Editing a minibinder against flavin reductase

The target is a flavin reductase from the Rhizobium/Agrobacterium group.

Target sequence: MFQPINATLFRKIMRSPISSVAIVATGAVGNRAGCTVTAVCSLSDSPPSLLVCLNRQTTARAAIVEAGSFTVNYLAEGQEEDADCLAGRSGFQGDEKFGEERWRNGPHELPCLEDALAVVVCDVENIMEFGSHTIICATIREAVTKENARPLLYGQGQYRKTLV

Starting binder: QEFLDFGASPRNLSPEQREALERLVELYEERFGDRPAKDLREARARLFDVYLEYFDLDEDDVLFGWFPFGDSFNPDDFFELDADGRLRLRQ

This is the structural model for those sequences.
Amino acid sequence: MFQPINATLFRKIMRSPISSVAIVATGAVGNRAGCTVTAVCSLSDSPPSLLVCLNRQTTARAAIVEAGSFTVNYLAEGQEEDADCLAGRSGFQGDEKFGEERWRNGPHELPCLEDALAVVVCDVENIMEFGSHTIICATIREAVTKENARPLLYGQGQYRKTLV
Amino acid sequence: QEFLDFGASPRNLSPEQREALERLVELYEERFGDRPAKDLREARARLFDVYLEYFDLDEDDVLFGWFPFGDSFNPDDFFELDADGRLRLRQ
């Protein structure tokens, strides 16, 4: 039976599907910012582009808008600790979240996650505000993929594996 | 709660906001009071679980940015560790 929407029902609905997990990141060493996300969507292939939805109050959103460039790091199976860290679970703050074993300095001095499923280097093209979130449309400049990697998934309160 | 997500300031706490912060300290002490934190990073990691309980949230509400407690609300502005490693509100 259909029900009137509210925030509780909205969140319940949106966490029902299985989602791939990514981290958006920007900034040079010493000033890096980022956050774990699921709200990444392909946009156009002409030019190659994507969008990401970020809460307006995140430092990652503010940093990306100011820098005009960022990476999208699609996580591989086994990178749950990276996801938890950039979601705020580890207690590290700011640049501390970007450990040298896990993050390298990539194109344009942007943070790139080691062993990620894919890393996509983006230029911000358009920004739209709606409600609690900012939509960032970005063109893709460069990308790398990891051959034969499995994605990190999340749903229903836990990290999930793909079936063989 | 709106105040923790979108507007709490240590300089301008409403009575409701102060009460909420005090409740967070109480929940923290219920969960962790028998084990002092060794530094503020450990306390911040513990507060993640306290926020989930206080706001009746699932982990994915927080981990995926639907409820970004860690970025817009800096716990270091509101909490500190005393000499015994226990969490308390800053004065």

All structures and binding outcomes here are predicted by computation, not measured.

Problem: Binder Arg44 hydrogen-bonds to target Gly91, Ala45 touches target Ser90, and Leu63 meets target Tyr154. How do arginine 44 to glutamate, alanine 45 to glycine and leucine 63 to lysine affect the predicted favourability of binding?

Solution: It falls sharply, and no reliable pose emerges. Reversing a charge, loosening a helix and burying lysine could each contribute.

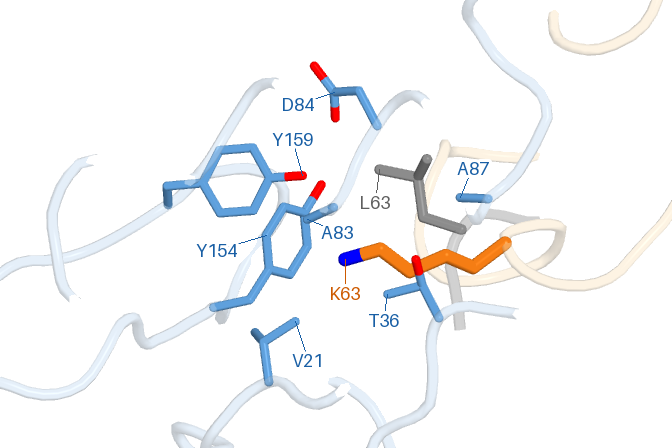
Leucine 63 to lysine, laid onto the earlier pose near target Asp84 and Tyr154, with the old side chain gray, the new orange and target residues blue. Here and below, any dashes link polar atoms that lie close in one sampled model; the text follows the consensus of the predictions, so the two can differ.

Problem: Binder Leu63 touches target Tyr154, Pro68 target Asn55 and Thr58, and Ser72 target Gln57. Is a mutant with leucine 63, proline 68 and serine 72 all changed to phenylalanine predicted to bind more strongly?

Solution: No, it appears far weaker, with no dependable placement. The added rings may be too bulky.

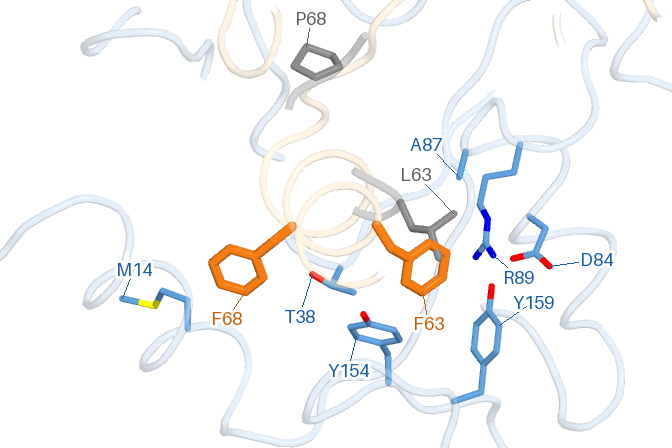
Leucine 63 and proline 68 to phenylalanine, with target Met14, Thr38 and Tyr154.

Problem: Binder Ala45 touches target Ser90, Asp61 forms a salt bridge with target Arg15, and Phe64 contacts target Thr38 and Tyr154. Do alanine 45 to tyrosine, aspartate 61 to glutamate and phenylalanine 64 to valine make a stronger predicted binder?

Solution: No, a much weaker one. The pose is too uncertain for contacts to explain why.

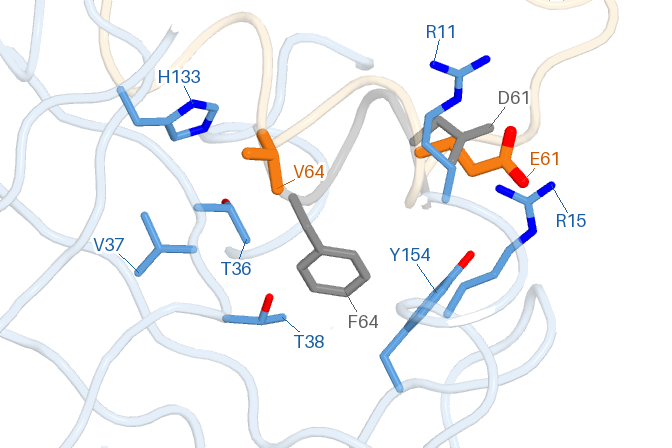
Phenylalanine 64 to valine and aspartate 61 to glutamate, laid onto the earlier pose near target Arg15 and Thr38.

Problem: Binder Asp5 grazes target Gln57, Leu63 meets target Tyr154, and Asp71 hydrogen-bonds to target Thr59. What do aspartate 5 to proline, leucine 63 to histidine and aspartate 71 to glutamate do to computed binding?

Solution: It becomes much less favourable. Binder Glu71 adds a salt bridge to target Lys97, but Pro5 makes no lasting contact and His63 only brushes target Met14 and Thr38. Lost packing may outweigh the new bridge.

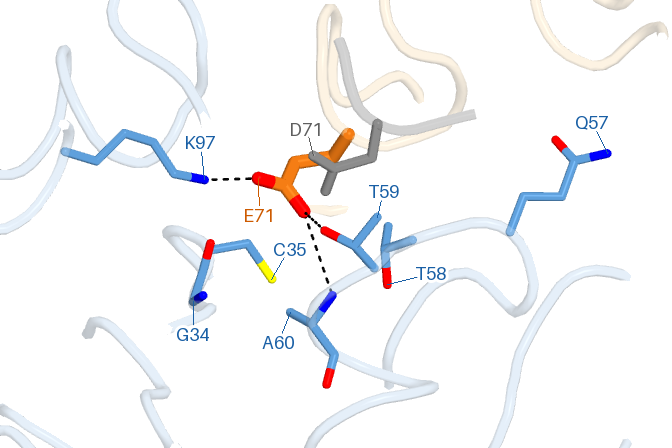
Aspartate 71 to glutamate, with target Thr59, Ala60 and Lys97.

Problem: Binder Glu59 pairs with target Arg89 but lies near the like-charged target Asp84. Binder Asp60 touches target Arg15 and, like Leu63, target Tyr154. Are glutamate 59 to leucine, aspartate 60 to glutamine and leucine 63 to alanine predicted to strengthen binding?

Solution: Yes, and this mutant becomes the working design. Binder Leu59 lies against target Tyr154 and Tyr159, Gln60 hydrogen-bonds to target Met14's backbone, and Ala63 meets target Val37. Binder Asp58 gains a hydrogen bond to target Tyr154. Trading repulsion for hydrophobic packing plausibly helps, though no edit is isolated.

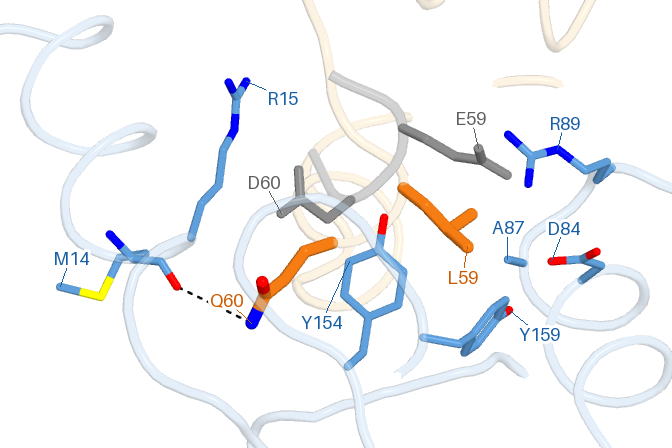
Glutamate 59 to leucine and aspartate 60 to glutamine, with target Met14, Asp84, Tyr154 and Tyr159.

Problem: Binder Phe64 now rests on target Met14 and Ala39, its backbone bonded to target His133. Does phenylalanine 64 to asparagine give a stronger predicted binder than the working design?

Solution: Yes, stronger, and the edit is kept. Binder Asn64 retains the backbone bond, and both it and Gln60 now hydrogen-bond to target Thr38. A small amide seems to suit this polar spot better than a ring.

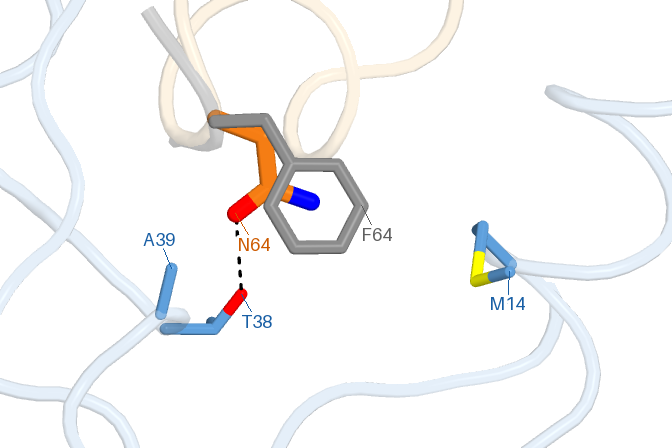
Phenylalanine 64 to asparagine, with target Met14, Thr38 and Ala39.

Problem: Binder Ala45 touches target Ser90, Phe48 covers target Gly88 and Arg89, and Asp58 hydrogen-bonds to target Tyr154. How does modelled binding respond to alanine 45 to methionine, phenylalanine 48 to glycine and aspartate 58 to asparagine?

Solution: It drops steeply. Binder Met45 still meets target Ser90, but Gly48 loses contact and Asn58 only skims target Arg15, Tyr154 and Gly157. Both losses probably matter.

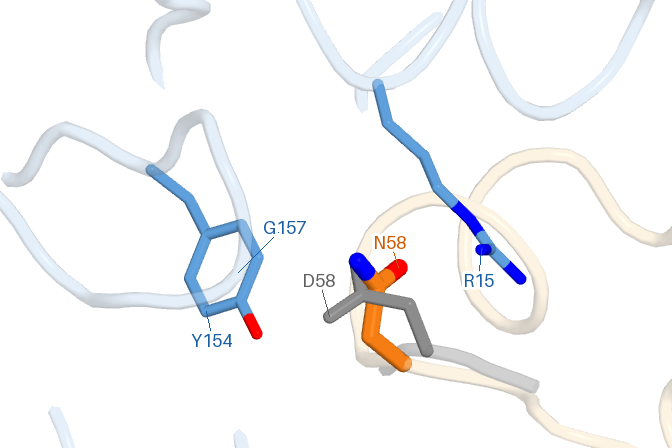
Aspartate 58 to asparagine, with target Arg15, Tyr154 and Gly157.

Problem: Binder Gln1 makes no lasting target contact. Is the glutamine 1 to proline mutant predicted to bind more strongly?

Solution: No, it appears comparable and is not kept. Proline also stays clear of the target, which likely explains the indifference.

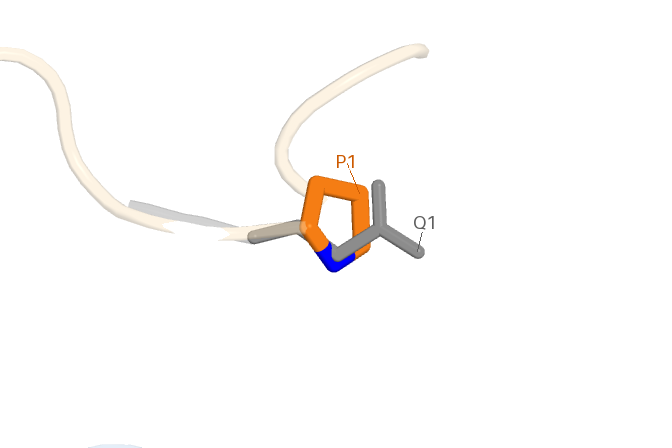
Glutamine 1 to proline, with no target residue close enough to draw.

Problem: Binder Val62 grazes target Ala87, Phe69 grazes target Ala87 and Gly88, and Phe67 has no stable contact. Do valine 62 to isoleucine, phenylalanine 67 to tyrosine and phenylalanine 69 to tyrosine yield a stronger predicted binder?

Solution: Yes, and all three join the working design. Binder Ile62, Tyr67 and Tyr69 merely brush target Ala87, Arg11 and Gly88, respectively. The benefit may be indirect: binder Gly7 gains a backbone bond to target Gln57, Asn64 bonds to target Ala39's backbone, and Leu59 reaches target Ala87.

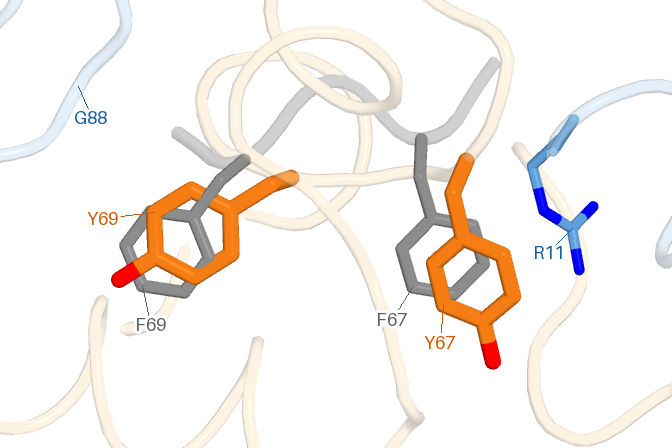
Phenylalanines 67 and 69 to tyrosine, with target Arg11 and Gly88.

Problem: Binder Trp66 lies on target Phe10, Arg11 and Met14, while Phe3 and Leu4 lack steady contacts. How do phenylalanine 3 to proline, leucine 4 to valine and tryptophan 66 to leucine affect predicted favourability?

Solution: It is about the same, so the working design stands. Binder Leu66 gives up target Met14, and Phe6 and Gly7 release target Gln57. New packing, including binder Pro3 against target Arg11, may compensate.

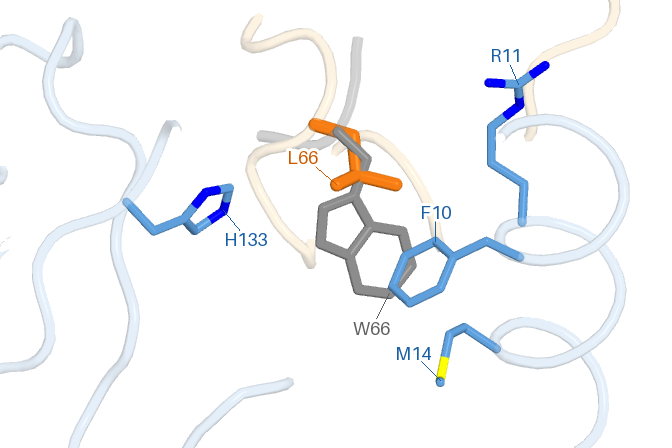
Tryptophan 66 to leucine, with target Phe10, Arg11 and Met14.

Problem: Binder Ser9 and Phe78 have no lasting contacts, and Trp66 covers target Phe10, Arg11 and Met14. Are serine 9 to aspartate, tryptophan 66 to leucine and phenylalanine 78 to tyrosine predicted to tighten binding?

Solution: No, it appears weaker. Binder Asp9 and Tyr78 stay off the target, and the previous mutant's losses recur without its Pro3 contact. That absence may matter, but the contacts do not settle it.

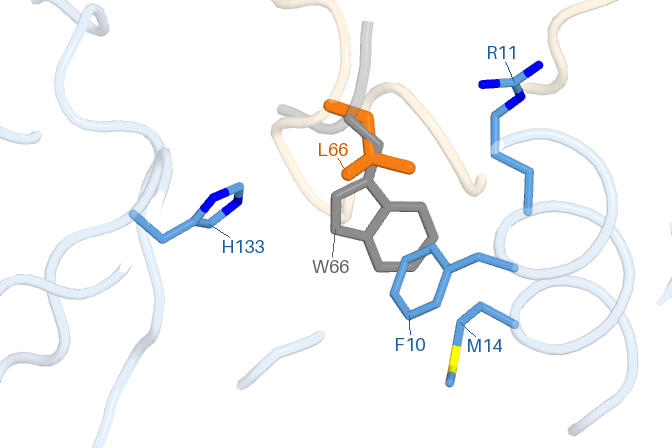
Tryptophan 66 to leucine in this mutant, with target Phe10, Arg11, Met14 and His133.

Problem: Binder Ala45 touches target Ser90, Asp58 contacts target Arg15 and Tyr154, and Ala63 now meets target Thr36. Do alanine 45 to isoleucine, aspartate 58 to alanine and alanine 63 to tryptophan make a stronger predicted binder?

Solution: No, far weaker. Binder Ile45 keeps target Ser90, and Trp63 spreads across target Val21, Thr36, Thr38, Ala87, Tyr154 and Tyr159. However, binder Ala58 loses the hydrogen bond to target Tyr154, and Leu59 leaves target Ala87. The broad contact may reflect crowding.

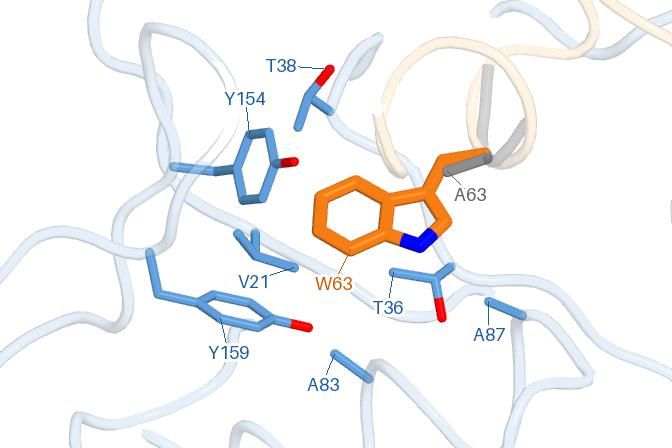
Alanine 63 to tryptophan, with target Val21, Thr36, Thr38, Ala87, Tyr154 and Tyr159.

Problem: Binder Phe48 covers target Gly88 and Arg89. What does phenylalanine 48 to asparagine do to the computed favourability of binding?

Solution: It goes down greatly. Binder Asn48 touches only target Arg89, and Gly7 and Asp58 lose their hydrogen bonds. Together with the earlier glycine mutant, this suggests the target loop needs a broad nonpolar face against it.

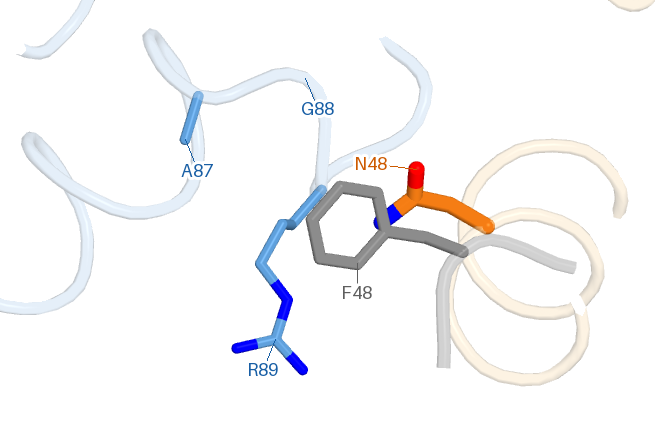
Phenylalanine 48 to asparagine, with target Ala87, Gly88 and Arg89.

Problem: Binder Phe6 touches target Asn55 and Gln57, Gln60 hydrogen-bonds to target Thr38, and Asp76 grazes target Gln93. Are phenylalanine 6 to leucine, glutamine 60 to leucine and aspartate 76 to tyrosine expected to strengthen binding?

Solution: No, it appears weaker, and the pose shifts. Binder Leu6 keeps only target Gln57, and Tyr76 brushes target Gly88. Binder Leu60 packs against target Arg15, Thr38 and Tyr154, but its side chain cannot hydrogen-bond, a likely cost.

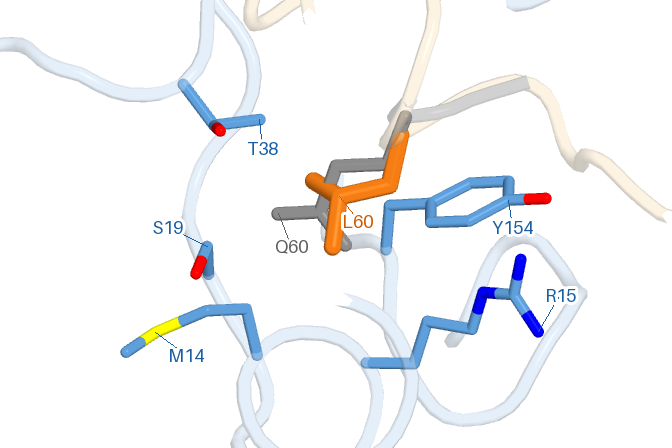
Glutamine 60 to leucine, with target Arg15, Thr38 and Tyr154.

Problem: Binder Gln17, in the first helix, has no steady target contact. Is the glutamine 17 to glutamate mutant a stronger predicted binder?

Solution: No, weaker. Binder Glu17 also stays off the target, yet Gly7 and Asn64 lose bonds to target Gln57 and Thr38's backbone. The contacts do not explain this distant effect.

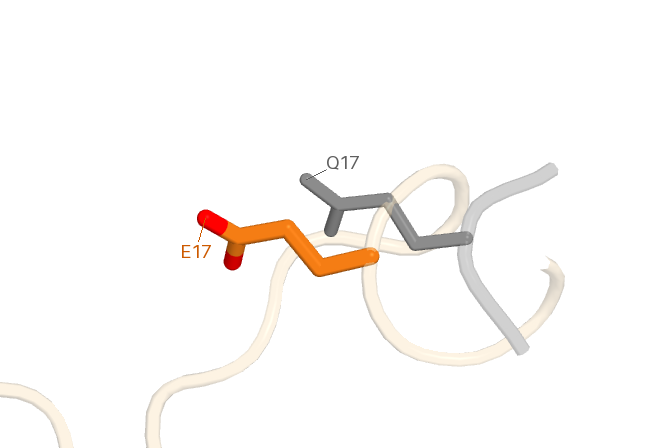
Glutamine 17 to glutamate, with no target residue close enough to draw.

The best design carries Leu59, Gln60, Ile62, Ala63, Asn64, Tyr67 and Tyr69. It is predicted to bind far better than the start, with a confidently modelled interface.

Final binder: QEFLDFGASPRNLSPEQREALERLVELYEERFGDRPAKDLREARARLFDVYLEYFDLDLQDIANGWYPYGDSFNPDDFFELDADGRLRLRQ

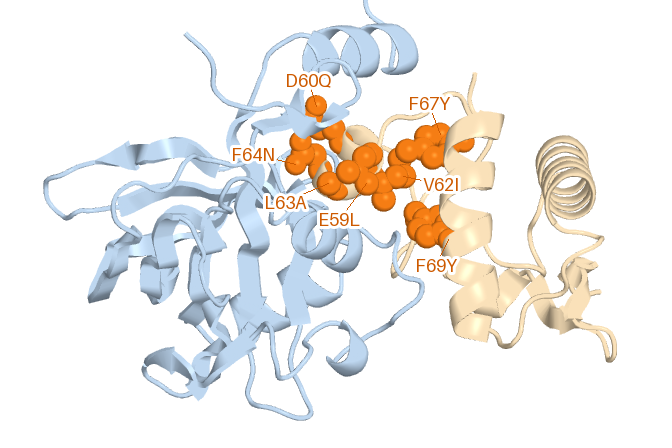
The final complex, target pale blue and binder pale orange, with side chains that differ from the start as orange spheres.

The predictions favour a binder with an aromatic ring at 48 against target Gly88 and Arg89, and a small amide at 64 beside target Thr38. These have the clearest support, from single edits. Combined edits suggest aspartate at 58 for target Tyr154, a hydrophobic residue at 59 for target Tyr154 and Tyr159, glutamine at 60 for target Thr38, and a small residue at 63.

The modelled interface also rests on binder Arg41 and Arg44 bonding to the backbone of target Ser90 and Gly91, Asp49 and Asp61 pairing with target Arg89 and Arg15, Trp66 covering target Met14, and Phe6, Gly7 and Asp71 holding target residues 55 to 59.

The predictions disfavour shrinking binder Phe48 and, less certainly, bulk at 63, an acid near target Asp84, or trading hydrogen bonds for extra packing. Every mutant altering binder Ala45 also fares far worse, though always with other edits present.